Designing a minibinder against a Cotesia Ska2 N-terminal domain-containing protein

Target sequence: MEKAFSNLEESLKNTDDKIESITWRLESFEKEFPSGENQDSVMELIQTVSEITEDYLNLRKEMQEVQQIQKELTDSLKSKVSHVQKQYMMLKERVIQSQAYKDSKERK

Starting binder sequence: SVEELRRLIEAAERAESGGVEEAFRAVKAGLSEIRRILEEDEYNFEETQDAIMELLRSLLRALRAAERSLS

All structures and outcomes described here are computed predictions, not laboratory measurements.

Mutant 1. With L56N, the modelled interface deteriorates sharply. The binder's Leu56, in helix 3, lies against the target's Thr53 and Tyr56, whereas the asparagine version cannot be placed on the target with confidence. A polar amide is probably a poor substitute for leucine against a methyl group and an aromatic ring.

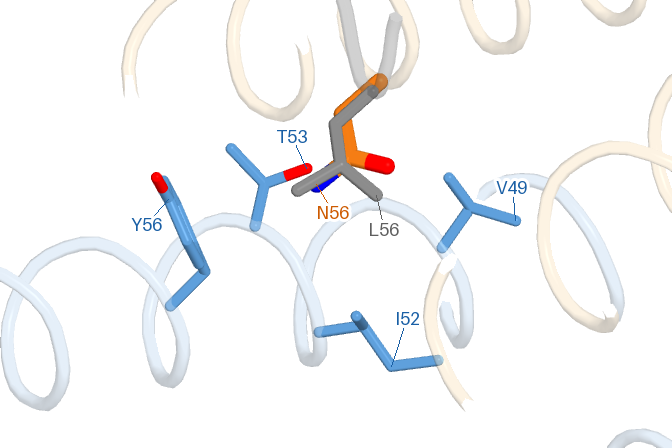
The L56N change near the target's Val49, Ile52, Thr53 and Tyr56, with the old side chain in gray, the new one in orange and target residues in blue. Here and below, any dashes link polar atoms that lie close in one sampled model; a bond that most other predictions lack is treated as absent in the text.

Mutant 2. Q49V causes a large deterioration of the modelled interface. Gln49, in binder helix 3, touches the target's Met63, and with valine there is no reliable binding mode. Valine is shorter, branches close to the backbone and lacks an amide, so either reach or polarity may be what is missing.

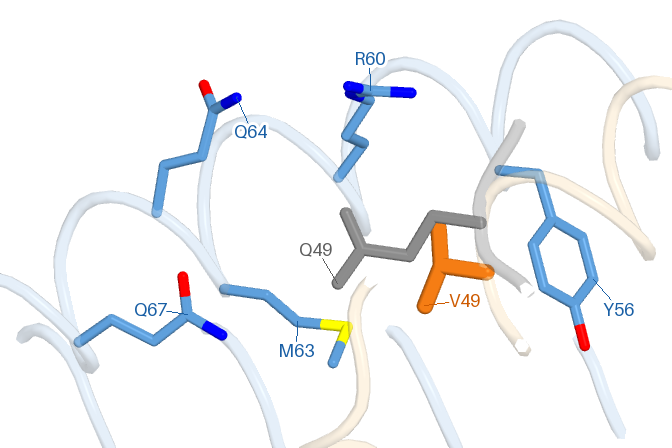
Q49V beside the target's Tyr56, Arg60, Met63, Gln64 and Gln67.

Mutant 3. When E46R reverses a charge in binder helix 3, the modelled interface deteriorates. Neither glutamate nor arginine keeps a consistent contact with the target, and elsewhere the binder's Leu31 even picks up the target's Ile22. The contacts do not explain the loss, although a less favorable charge near the target's Arg60 is one possibility.

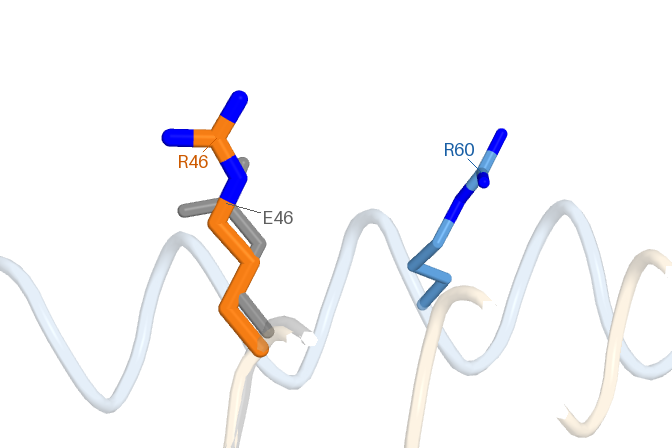
E46R with the target's Arg60.

Mutant 4. L38M leaves the modelled interface essentially unchanged. In binder helix 2, Leu38 meets the target's Leu12 and Leu59. Methionine keeps Leu12 but trades Leu59 for Thr15 and Asp16, which suggests that a flexible nonpolar chain can find comparable packing here. The starting sequence remains the best design so far.

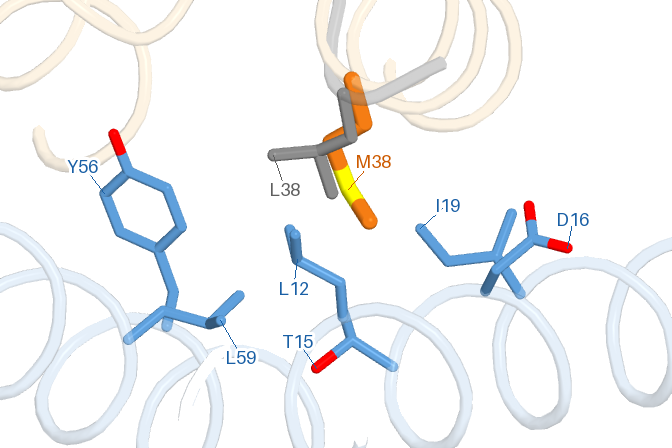
L38M among the target's Leu12, Thr15, Asp16, Ile19, Tyr56 and Leu59.

Mutant 5. The modelled interface holds about level with E67K, and the change is not kept. At this position in binder helix 3, glutamate and lysine both rest on the target's Met43 and Ile46. These nonpolar partners presumably use the carbon stem of the side chain and are indifferent to the charge at its tip.

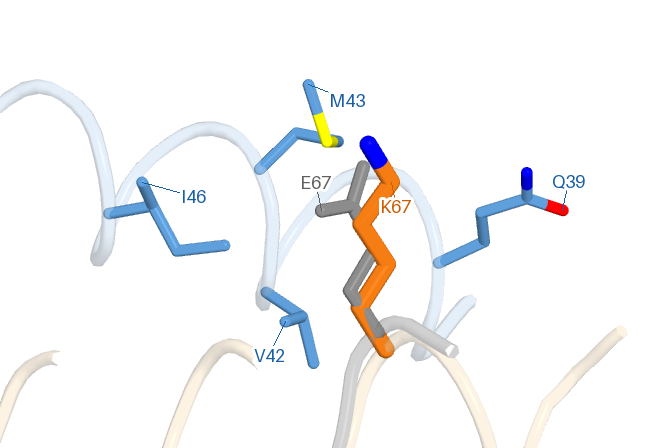
E67K next to the target's Gln39, Val42, Met43 and Ile46.

Mutant 6. L63I makes the modelled interface deteriorate severely. Leu63, in binder helix 3, nestles against the target's Leu45, Ile46 and Val49, but the isoleucine mutant has no dependable placement. The two side chains are isomers with similar hydrophobicity, so the position of the branch appears to matter on this patch.

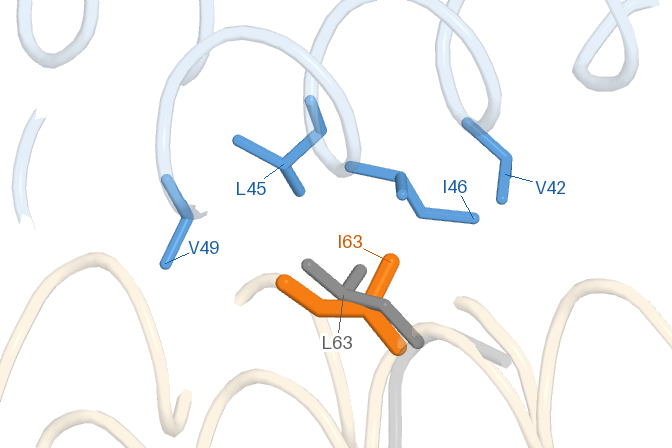
L63I facing the target's Val42, Leu45, Ile46 and Val49.

Mutant 7. Under Q49M, the modelled interface deteriorates greatly. The binder's Gln49 contacts the target's Met63, while methionine leaves the arrangement of the complex uncertain. Methionine has the reach that valine lacks, so length alone is unlikely to be enough. Both replacements remove the amide, hinting that this position needs its polar end.

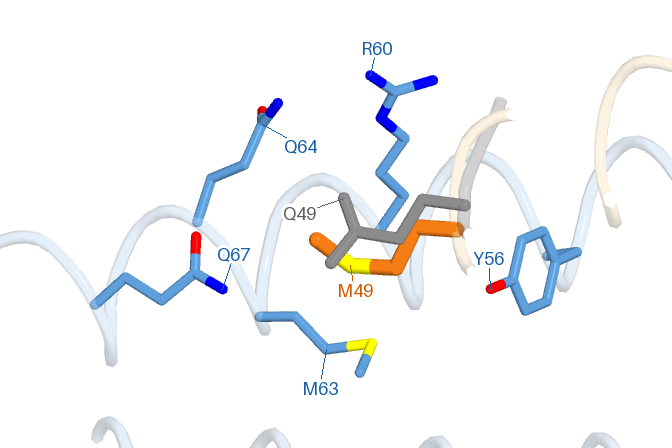
Q49M alongside the target's Tyr56, Arg60, Met63, Gln64 and Gln67.

Mutant 8. A large deterioration of the modelled interface follows L63F. Phenylalanine touches the same target residues as leucine: Leu45, Ile46 and Val49. Around it, the binder's Phe24 loses the target's Ser41, and the binder's Leu60 loses the target's Ile46. New contacts, from binder Leu31 to target Ile22 and a hydrogen bond from binder Glu67 to target Gln39, do not compensate. The bulky ring may disturb how the neighboring side chains fit.

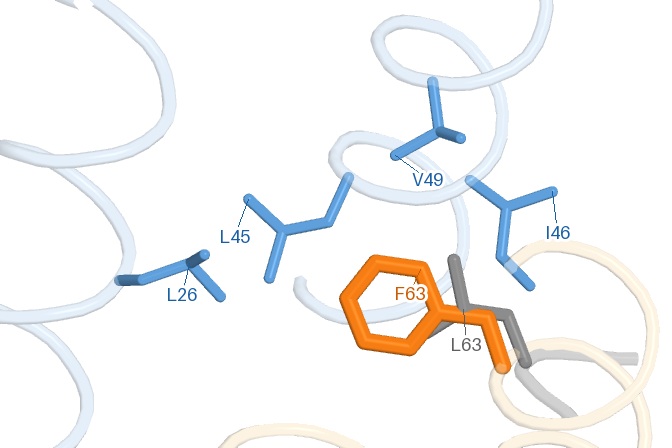
L63F with the target's Leu26, Leu45, Ile46 and Val49.

Mutant 9. With L63K, the modelled interface deteriorates steeply. Leucine's packing against the target's Leu45, Ile46 and Val49 gives way to a complex with no trustworthy geometry. Besides changing the shape, lysine would bring a charge to a hydrophobic surface, where losing its surrounding water is likely to be costly.

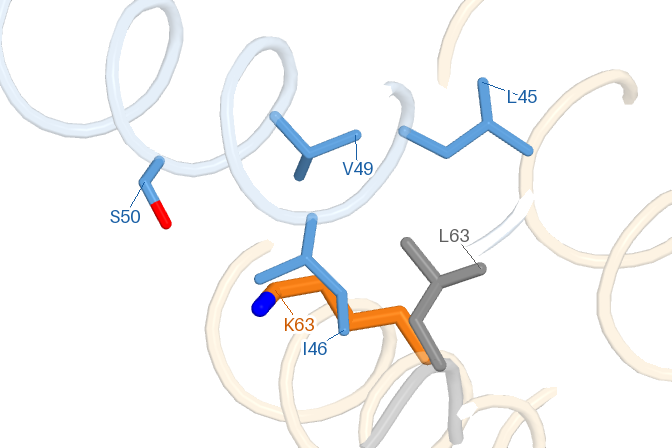
L63K, overlaid on the earlier design's pose, near the target's Leu45, Ile46, Val49 and Ser50.

Mutant 10. L63Q produces a major deterioration in the modelled interface. Glutamine is uncharged, yet it yields no convincing fit in place of the binder's Leu63. Together, the replacements at this position suggest that the target's Leu45, Ile46 and Val49 require both a nonpolar partner and the particular shape of leucine.

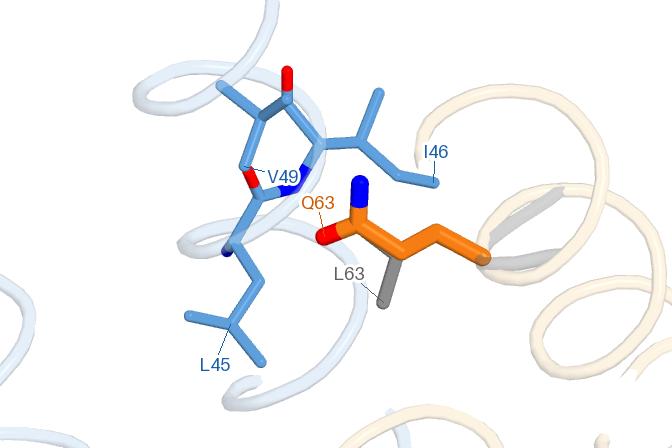
L63Q, superposed on the earlier design's pose, by the target's Leu45, Ile46 and Val49.

Mutant 11. The modelled interface deteriorates heavily with Y43K. Tyr43 sits in the binder loop between helices 2 and 3 and lies against the target's Leu12 and Met63. With lysine, the binder's position becomes uncertain. A broad ring can cover these nonpolar side chains, which a slender, charged chain probably cannot do as well.

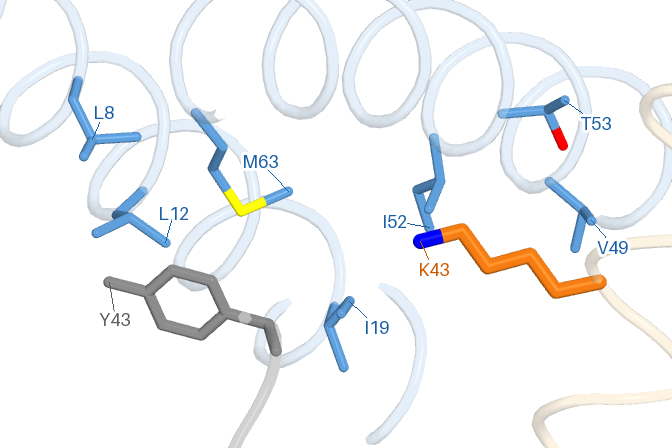
Y43K, placed on the earlier design's pose, with the target's Leu8, Leu12, Ile19, Val49, Ile52, Thr53 and Met63.

Mutant 12. R35F makes little difference to the modelled interface. Arg35, in binder helix 2, lies along the target's Ile19 and forms salt bridges with its Asp16 and Glu20. Phenylalanine settles further along the target helix, on Thr23, Leu26 and Glu27. The binder's Leu31 and Tyr43 gain the target's Phe29 and Ile19, respectively, while its Leu60 and Leu70 lose the target's Ile46 and Gln39. New packing seems to balance what is lost, and the change is not adopted.

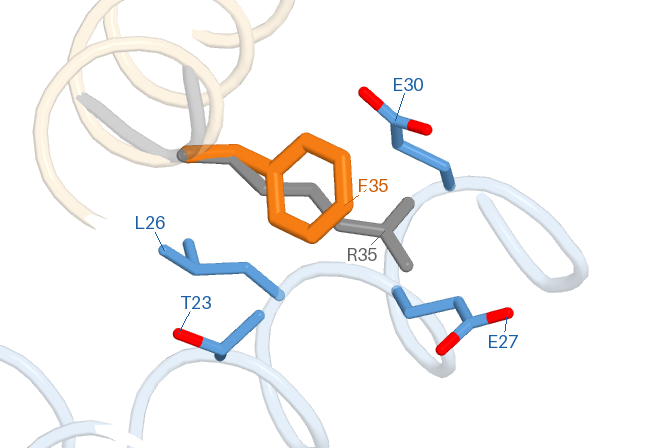
R35F, with the old binder laid onto the new pose, beside the target's Thr23, Leu26, Glu27 and Glu30.

Mutant 13. On making L31Q, the modelled interface deteriorates sharply. Leu31 reaches from binder helix 2 to the target's Ile52, and the glutamine mutant cannot be positioned reliably. The likely reason is that a polar amide suits an isoleucine neighbor far less well than a hydrocarbon does.

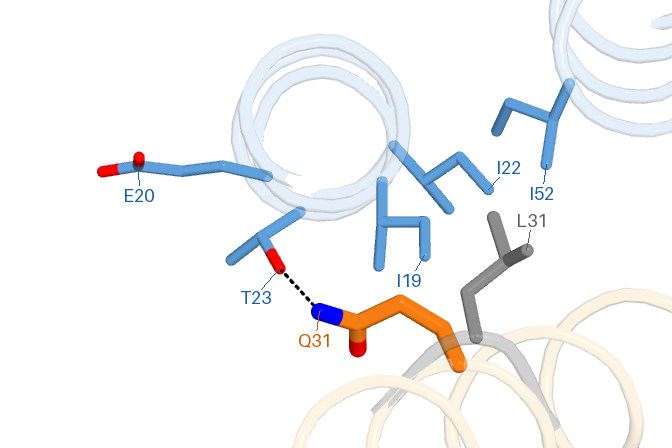
L31Q near the target's Ile19, Glu20, Ile22, Thr23 and Ile52.

Mutant 14. With R35W, the modelled interface neither improves nor deteriorates appreciably. Tryptophan gives up arginine's salt bridges and covers the target's Thr23, Leu26, Glu27 and Glu30. The shifts seen with phenylalanine recur. In addition, binder Val27 gains target Phe29, and binder Asn44 loses a backbone hydrogen bond to target Gln67. The original salt bridges thus appear replaceable, but neither ring offers a net gain, so arginine stays.

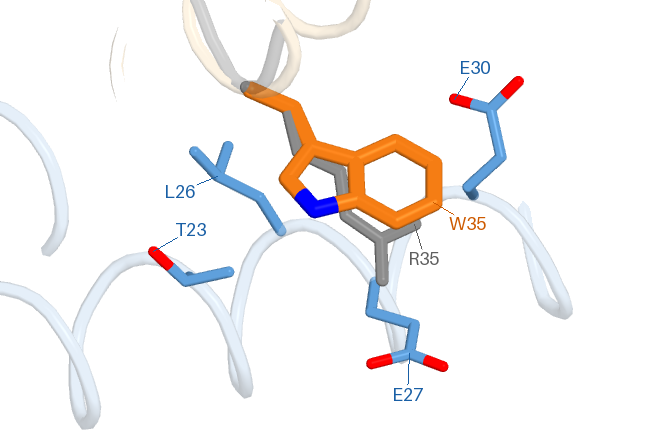
R35W, with the old binder overlaid on the new pose, against the target's Thr23, Leu26, Glu27 and Glu30.

Mutant 15. K28E brings a severe deterioration of the modelled interface. Lys28, in binder helix 2, forms a salt bridge with the target's Glu30, and with glutamate no credible complex emerges. Reversing the charge probably turns attraction into repulsion along this acidic stretch of the target.

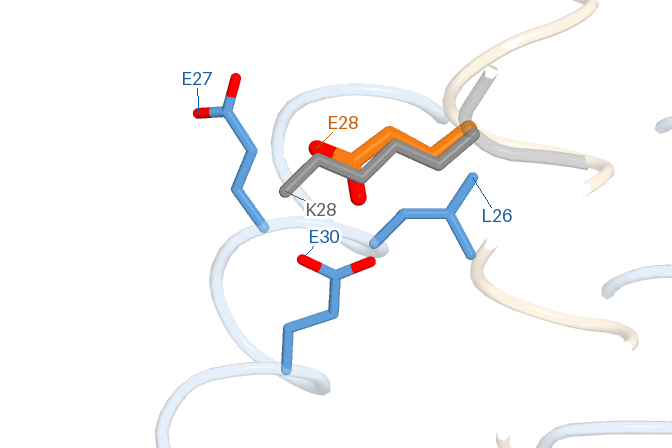
K28E opposite the target's Leu26, Glu27 and Glu30.

Mutant 16. With M53L, the modelled interface improves. Methionine and leucine at this position in binder helix 3 both lie against the target's Tyr56 and Leu57, so the contacts alone do not explain the gain. Leucine is less flexible and favors helices, and it may present a better-ordered surface to the same partners. This mutant becomes the best design so far.

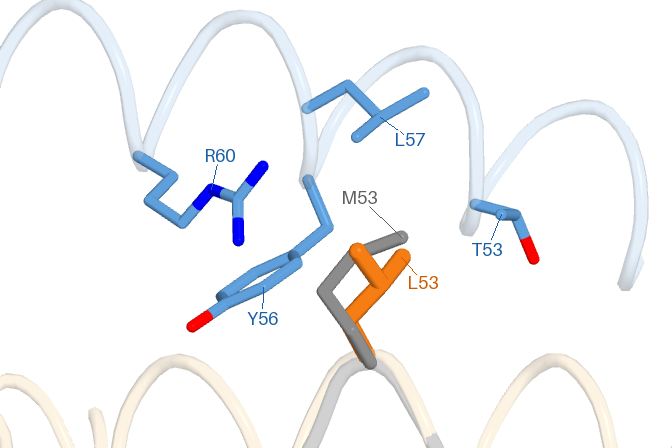
M53L beside the target's Thr53, Tyr56, Leu57 and Arg60.

Mutant 17. Adding F24K to the M53L design improves the modelled interface. Phe24, in binder helix 2, touches the target's Phe29, Phe33, Ser41, Val42 and Leu45. Lysine retains Phe33 and Leu45 and forms hydrogen bonds to the backbone of Pro34 and Gly36 in the target's loop. Elsewhere, the binder's Ser32 gains a hydrogen bond to target Glu30, and its Glu67 gains one to target Gln39, which its Leu70 no longer touches. Lysine plausibly suits this border between helix and loop because its stem can pack while its amino group reaches exposed carbonyls. The change is kept.

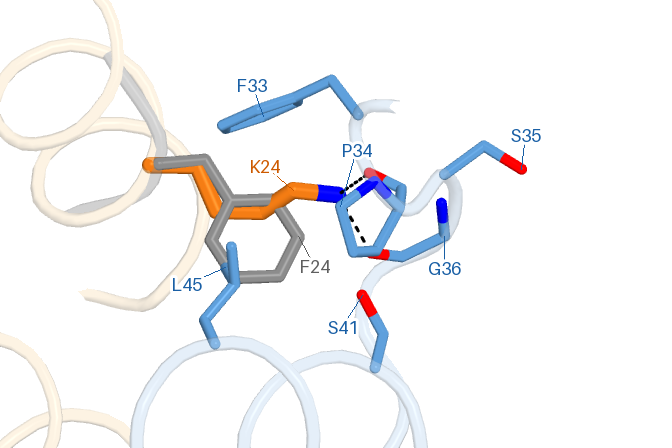
F24K, with the old binder superposed on the new pose, among the target's Phe33, Pro34, Ser35, Gly36, Ser41 and Leu45.

The best design overall carries M53L and F24K. Its modelled interface is confidently predicted and greatly improved over that of the starting design.

Final binder sequence: SVEELRRLIEAAERAESGGVEEAKRAVKAGLSEIRRILEEDEYNFEETQDAILELLRSLLRALRAAERSLS

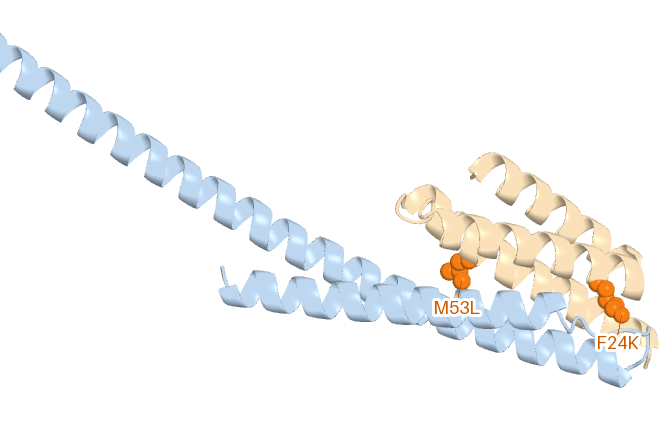
The whole final complex, with the target in pale blue, the binder in pale orange and the side chains that differ from the start as orange spheres.

The predictions favor a row of leucines on binder helix 3 laid along the target's hydrophobic helical face. Leu63 meets the target's Leu45, Ile46 and Val49, and no substitute tried there is tolerated, even a nonpolar one. Binder Leu56 covers target Ile52, Thr53 and Tyr56, while binder Leu53 is preferred to methionine against target Tyr56 and Leu57. From helix 2, Leu31 adds packing on the target's Leu26, Phe29 and Ile52, and the binder's loop supplies the ring of Tyr43 to the target's Ile19 and Met63.

Around this core, the predictions favor well-placed polar groups: binder Lys24 reaching the backbone of the target's loop, Gln49 kept beside the target's Met63, and lysine over glutamate at binder position 28, although in the final model Lys28 rests on the target's Phe33 without its earlier salt bridge. Binder positions 35, 38 and 67 accept the alternatives tried, without benefit. The changes to avoid are polar replacements at binder positions 31, 56 and 63, a different shape at 63, lysine at 43, valine or methionine at 49, and charge reversals at 28 and 46.